# Designing a minibinder for DNA polymerase III subunit chi

The target was DNA polymerase III subunit chi from Rhodocyclales, possibly a single domain of it: MTQVFFYHDASDNLAAACALIKGVWKKRNPLLIYAPDPQLADTVDRALWASEAGSFIPHCRADSPLAAETPILIAARLEQVAQTERLMNLSRELPPAYQRFTTLVEVVSRDEQDRLAARERVHQYRADGCTVQFFDLSQR

The starting design was a 78-residue minibinder: MSIAEEIERILREAKRQLERFPDEELREEIEDYLEALKWLRKFAEYSPDDEELLEKARRILEAVERSIKERIKELRSR

The predicted pose of the binder on its target:
Amino acid sequence: MTQVFFYHDASDNLAAACALIKGVWKKRNPLLIYAPDPQLADTVDRALWASEAGSFIPHCRADSPLAAETPILIAARLEQVAQTERLMNLSRELPPAYQRFTTLVEVVSRDEQDRLAARERVHQYRADGCTVQFFDLSQR
Amino acid sequence: MSIAEEIERILREAKRQLERFPDEELREEIEDYLEALKWLRKFAEYSPDDEELLEKARRILEAVERSIKERIKELRSR
């Protein structure tokens, strides 16, 4: 049963995502970041490389030769990676076959279109029998 | 000096400072840097001809080394 952690109303959802990703890496847990759009993937990659004050987060693309040694991965296609522990969705799309993952993390901005698309995904998660926990980022 | 050699130098210096300055909070902070640098070393060794990657790596190394030195300096002035 996939558990959904839904972080919503972020003023800067990429910054919020990076803070969450840093926490995952500090625990040395695996994380797969779903980025089906190449521009989104590039944006996330740059943000993880651009961390300040030595807070660099080790990561690579799922098709990199280093993927097997790298816990934080960015993938356009989720079947590229075998791990089933933790998925992060930064897109407006429903991640395909997301139920194979134990944990799904959603990070959604205050933008109305992001919120509307995310609400449709939440309806689907509930219809599929997932538990959904909500975290309101509007006061950050 | 190659990126891999520079990373090794920074790793050796950081490890030596941890032995001389055994503070638990400092140890935890530096261990995260050390693990990130070990990964960066592997990544740079795998892609030795990727000049854009190597430039990113050099900037990260400078920031990490500076952060470690500043943190240790702060602790020594307590």

The site on the target combined helical residues (W25, K26, D45, W49, E69) with loop residues (R28, S51–G54, F56, P58–C60, P65, L66, T70). It offered aromatic surfaces, exposed backbone and several charges. The binder met it with its second helix, through positions 32 to 46, and its third, through L53, K56 and I60.

Every binding outcome here was computed from a predicted structure, and nothing was measured. Each mutant was built on, and compared with, the best design so far, called the baseline. Changes always refer to the binder.

Mutant 1. E35L replaced a helix 2 glutamate that lay against the target's W25 and R28. Computed binding held steady, and the baseline stayed. Leucine only grazed R28, while binder K56 gained a hydrogen bond to the target's W49 backbone. The glutamate's packing seemed dispensable, or was compensated elsewhere.

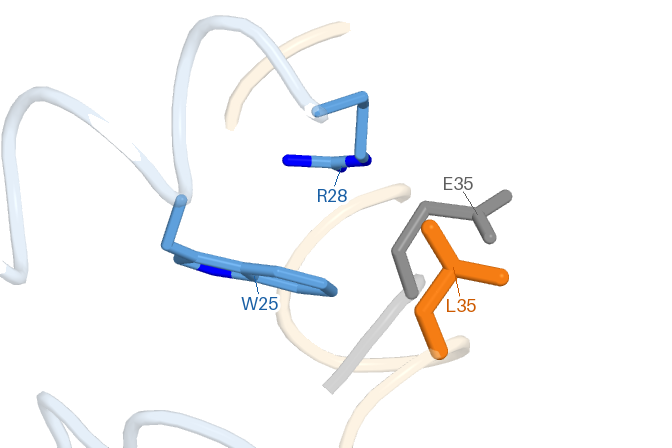
E35L beside target W25 and R28, with the old side chain gray, the new one orange and target residues blue. Only one of the repeated predictions is pictured each time, with dashes for its possible hydrogen bonds; the text follows the consensus of the predictions, so the two can differ.

Mutant 2. Y46E put an acid in place of the helix 2 tyrosine resting on the target's P65 and L66. Computed binding went down. Glutamate reached only L66, and binder D32 lost its packing on the target's W25 and K26. The cost may have come from how the whole helix settled in this design.

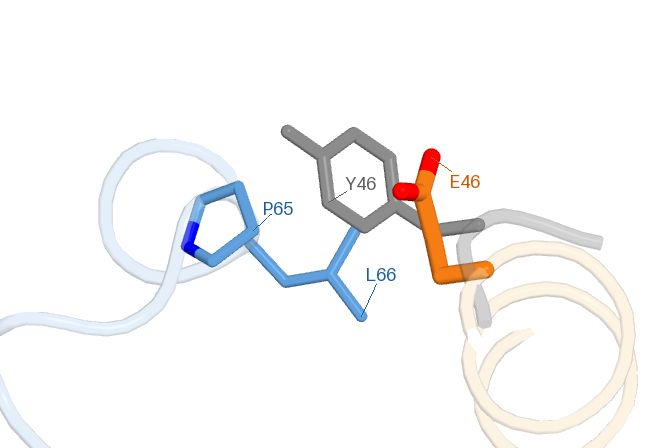
Y46E with target P65 and L66.

Mutant 3. Y33D, A36M, K42E and I60L came together. Y33 had hydrogen-bonded to the target's A53 backbone, A36 had sat against its W25, F56 and P58, K42 had paired with its E69, and I60 had touched its W49 and F56. Computed binding fell sharply, leaving no reliable model of the complex. An acid facing E69 was a plausible liability, though no change was isolated.

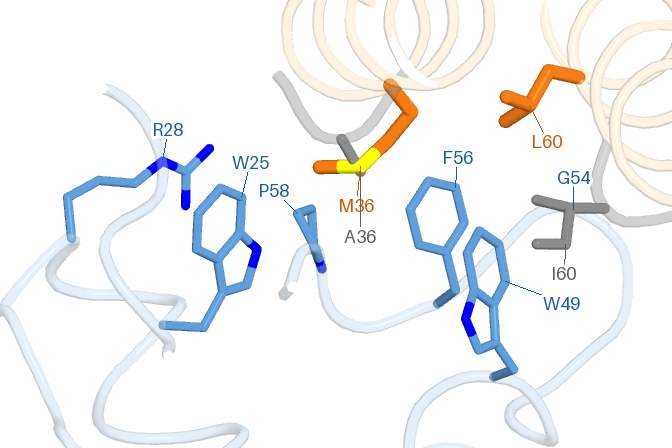
A36M and I60L with target W25, R28, W49, G54, F56 and P58.

Mutant 4. E35D, A36Y, K42N and L53W altered the contacts with the target's W25 and R28, its F56 and P58, its E69 and its W49, respectively. The result was a large drop in computed binding, and the binder could not be placed with confidence. Added bulk and the loss of the lysine's charge may both have contributed.

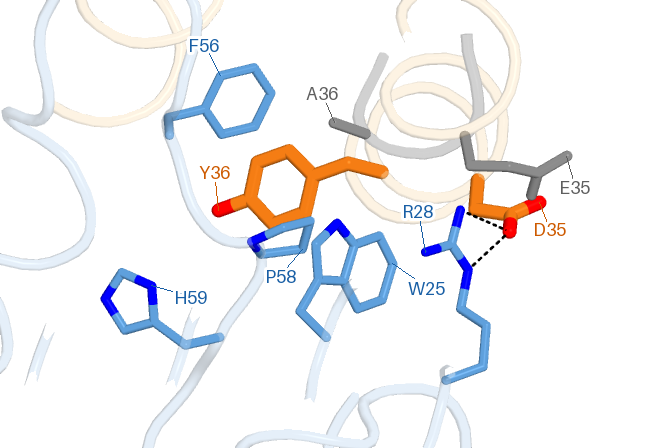
A36Y and E35D with target W25, R28, F56, P58 and H59.

Mutant 5. E35H and A36Y introduced rings at neighboring positions that both touched the target's W25. Computed binding declined. Both kept their predecessors' partners, and the tyrosine added a hydrogen bond to the target's F56 backbone. However, binder D32 and I60 lost packing, so the larger side chains may have disturbed the surrounding fit.

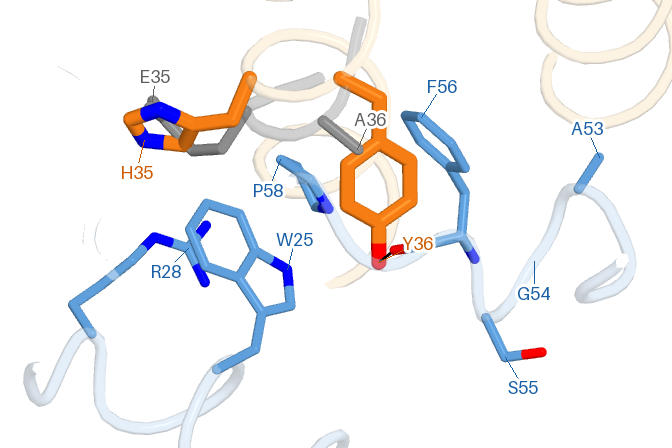
A36Y and E35H with target W25, R28, A53–F56 and P58.

Mutant 6. K42V exchanged the lysine that formed a salt bridge with the target's E69 for a short, branched residue. Down went computed binding. Valine scarcely reached the target's L66 and E69, suggesting that this position needed length and positive charge.

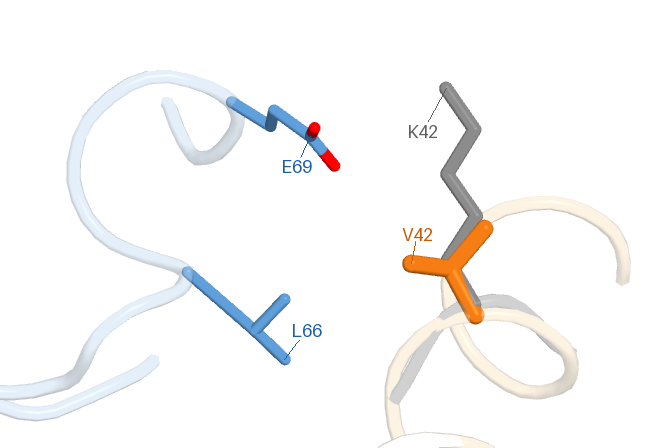
K42V with target L66 and E69.

Mutant 7. W39V was combined with K42W. In mid-helix 2, W39 had packed against the target's W49, F56, P58, H59 and T70 and hydrogen-bonded to T70, while K42 had paired with its E69. Computed binding dropped steeply, and no trustworthy arrangement emerged. Valine probably could not fill the ring's space, and the salt bridge was sacrificed too.

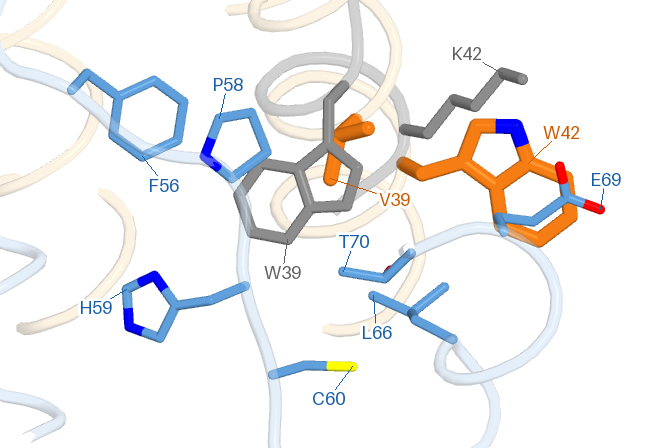
W39V and K42W with target F56, P58–C60, L66, E69 and T70.

Mutant 8. This carried D32G, W39Y, K56M and E65R. Besides the central tryptophan, it replaced D32, which met the target's W25, K26 and R28, and K56, which leaned on its W49. Binder E65 had no lasting contact. Computed binding went down. Glycine lost touch with the target and arginine made no steady contact, while methionine spread over its W49, A53 and F56. Tyrosine met its W25, P58 and E69 backbone, apparently an incomplete substitute for tryptophan, though losing D32 could also have mattered.

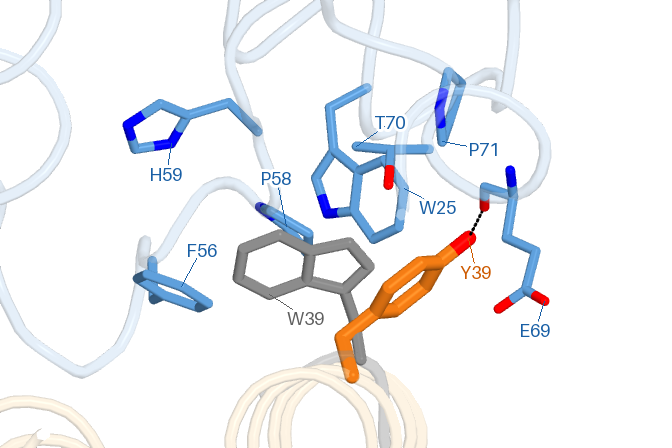
W39Y with target W25, F56, P58, H59 and E69–P71.

Mutant 9. W39D and F43V replaced the central tryptophan and the phenylalanine one turn along, which touched the target's W49 and L66. A large loss of computed binding followed, with no dependable model of the complex. Removing both rings and putting a charge against a largely nonpolar surface likely undid the core.

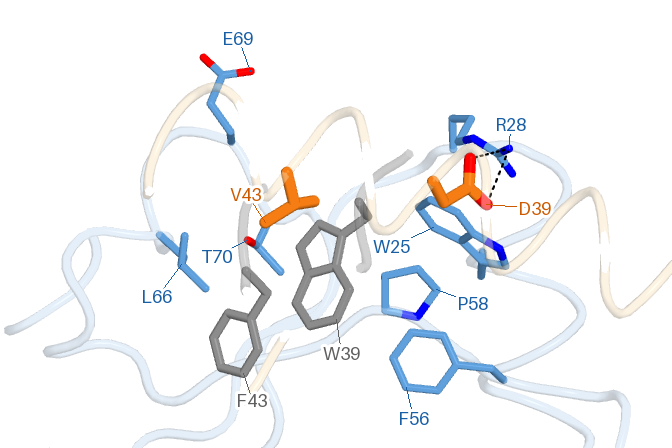
W39D and F43V with target W25, R28, F56, P58, L66, E69 and T70.

Mutant 10. Y46F removed the hydroxyl from the ring on the target's P65 and L66, and A63S added one to a helix 3 residue that brushed its G54. Computed binding was essentially unchanged, so neither was kept. Phenylalanine touched only L66, and serine hydrogen-bonded to the G54 backbone. These effects were either small or offsetting.

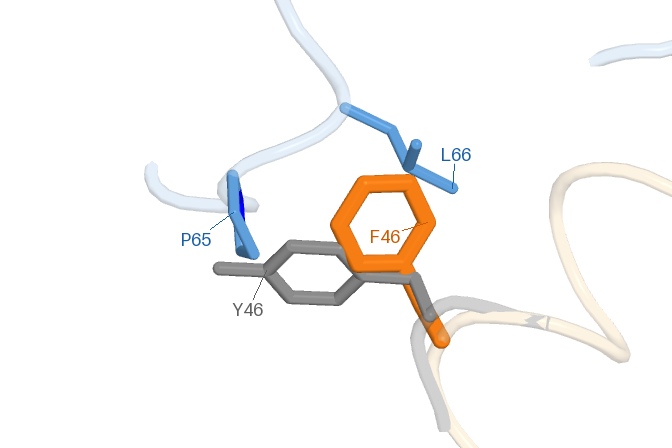
Y46F with target P65 and L66.

Mutant 11. L40Q made a polar residue of the helix 2 leucine packed against the target's W49 and F56. This lowered computed binding. Glutamine retained only F56, and the binder shifted on the target. An amide probably suited this aromatic patch less well than a hydrocarbon.

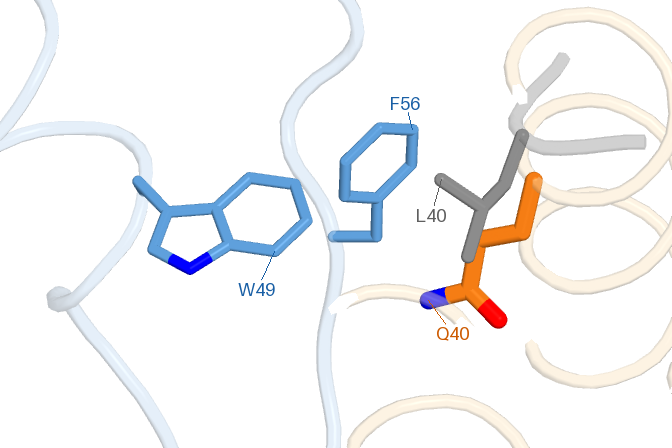
L40Q with target W49 and F56.

Mutant 12. A36N placed a small amide where alanine had touched the target's W25, F56 and P58. Computed binding went up, and this became the baseline. Asparagine packed on F56 and hydrogen-bonded to its backbone, while binder E35 formed a salt bridge with the target's R28. Mutant 11 had also gained that bridge, and mutant 5 a bond to that backbone. The likely advantage was making the hydrogen bond with a compact side chain.

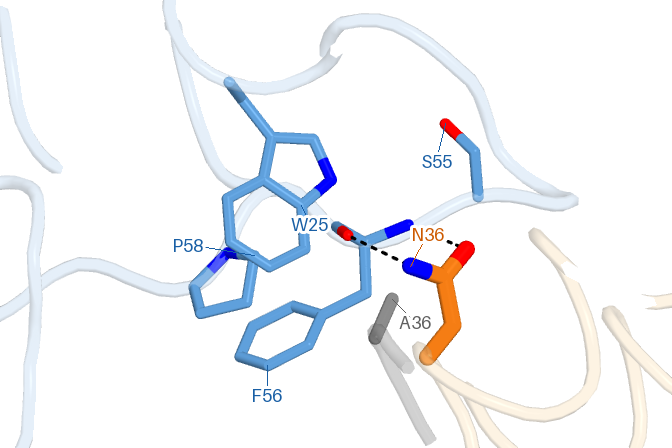
A36N with target W25, S55, F56 and P58.

Mutant 13. Y46K replaced the ring on the target's P65 and L66. K56L replaced a lysine that, in this baseline, packed on the target's W49 and hydrogen-bonded to the backbone of its W49, E52 and S55. Computed binding plunged. The new lysine touched only L66, and leucine packed on W49 and F56 without those bonds. Losing them was a likely cause, although the two changes were not separated.

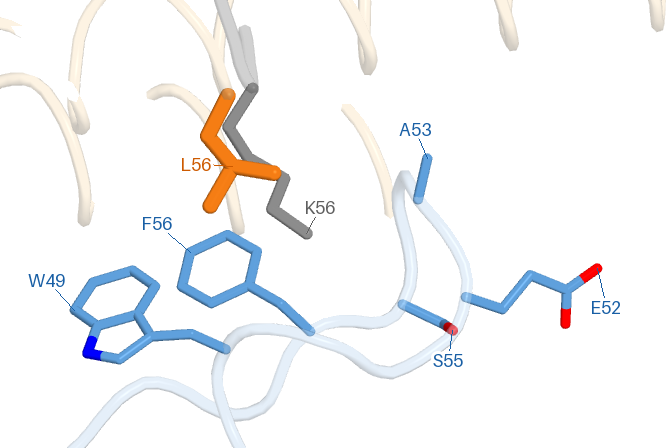
K56L with target W49, E52, A53, S55 and F56.

Mutant 14. E51R reversed the charge of a helix 3 residue with no steady target contact. Computed binding stayed level, and the change was dropped. Arginine found no partner either, as might be expected away from the interface.

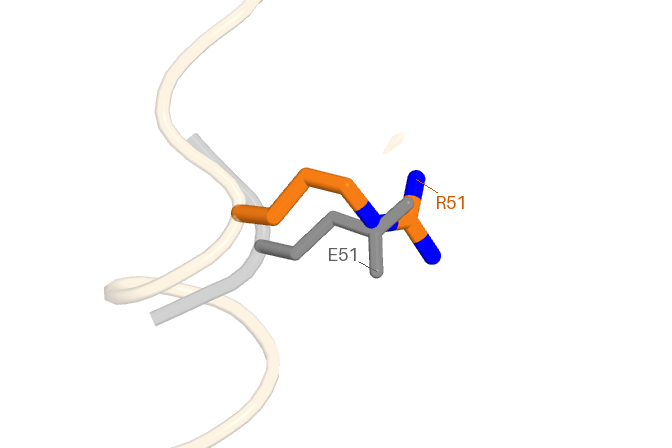
E51R, with no target residue near enough to draw.

Mutant 15. K42R altered the lysine touching the target's L66 and E69, and E52R the helix 3 glutamate lying on its W49. Computed binding rose, and both changes entered the baseline. Binder R42 kept the E69 salt bridge, and R52 still packed on W49. Arginine's flat, charged tip suits both carboxylates and aromatic rings, but the similar contacts did not reveal which change helped.

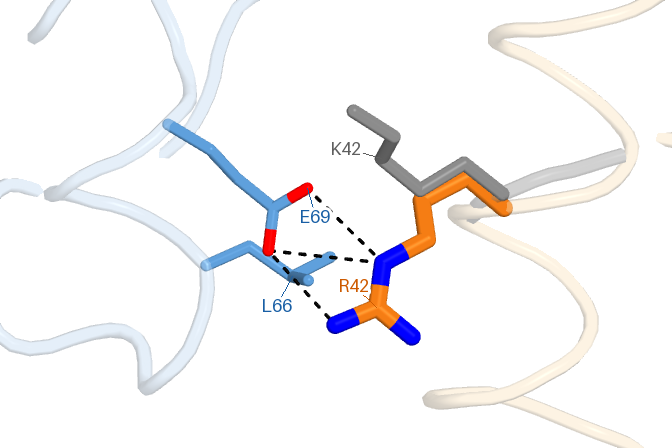
K42R with target L66 and E69.

Mutant 16. L40A, Y46F, R52H and K56Q were made together. L40 had touched the target's F56, Y46 its P65 and L66, and R52 its W49, while K56 had bonded to the backbone of its W49, E52, A53 and S55. Computed binding went down a long way. Phenylalanine and histidine kept the old partners, but alanine hardly reached F56, and glutamine bonded only to W49. Thinner packing and the missing backbone bonds were reasonable suspects.

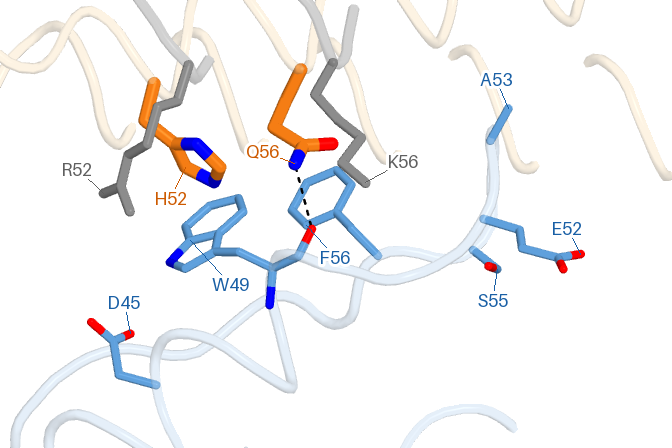
K56Q and R52H with target D45, W49, E52, A53, S55 and F56.

Mutant 17. E28R swapped the charge of a helix 2 residue that had no lasting contact with the target. There was no appreciable change in computed binding, and the baseline stood. The arginine likewise stayed clear of the target.

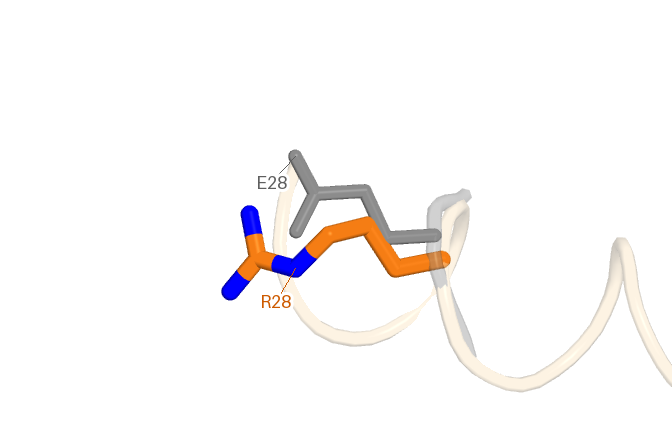
E28R, with no target residue close enough to show.

Mutant 18. I3L and E6Q altered helix 1 residues away from the interface. With them came Y46E, over the target's P65 and L66, and L53G, against its W49. Computed binding increased, and all four changes were carried forward. Unlike in mutant 2, E46 retained both partners, while glycine only skimmed W49. Binder D32 gained a salt bridge with the target's K26, and D32 and N36 packed on its W25. The binder may have settled more favorably, but no single change could be credited.

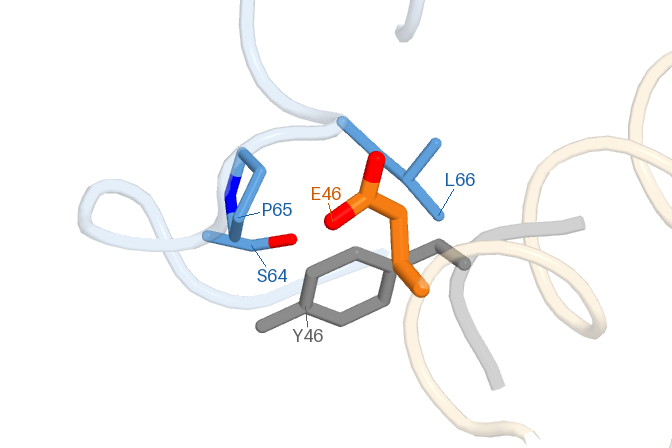
Y46E with target S64, P65 and L66.

Mutant 19. Y33L replaced the helix 2 tyrosine lying on the target's G54. Computed binding remained about where it was, and the change was not kept. Leucine touched the target's S55 instead, suggesting that this edge position did not require a ring.

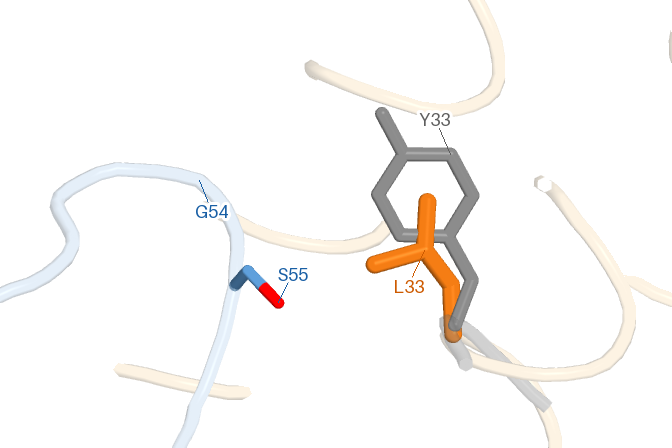
Y33L with target G54 and S55.

The best design was mutant 18, carrying I3L, E6Q, A36N, K42R, Y46E, E52R and L53G. Its modelled interface was confident, and its computed binding was far above that of the start.

Its sequence was: MSLAEQIERILREAKRQLERFPDEELREEIEDYLENLKWLRRFAEESPDDERGLEKARRILEAVERSIKERIKELRSR

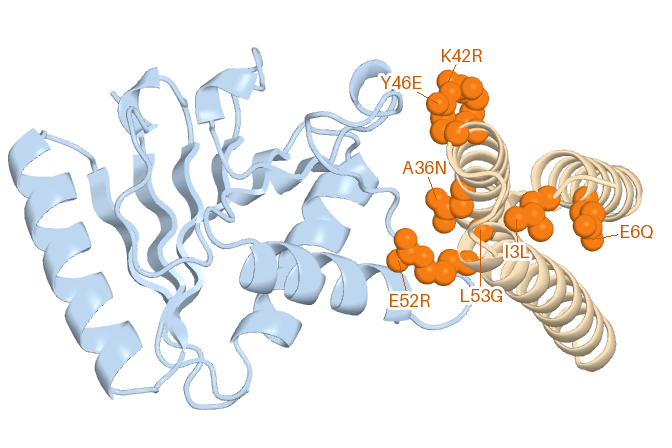
The whole final complex, with the target pale blue, the binder pale orange and side chains that differ from the start as orange spheres.

The predictions favored a nonpolar core on the binder's second helix. W39 spanned the target's W49, F56, P58, H59 and L66 and hydrogen-bonded to its T70, flanked by binder L40 and F43. Beside this core, a compact amide at position 36 suited the target's F56 backbone, and lysine at position 56 reached the backbone around its W49 and S51.

Around the rim, the predictions favored matched charges. In the final model, binder D32 paired with the target's K26 and R28, E35 with its R28, R42 with its E69, and R52 with its D45. Binder positions 33 and 35 tolerated leucine, while the preference at 46 depended on the rest of the design.

The choices to avoid, judging by computed binding, were a polar residue at binder position 40 and loss of the long positive side chain at 42. Smaller residues at 39 and 43, bulky ones at 36 and uncharged ones at 56 also fared poorly, although each was tested only alongside other changes.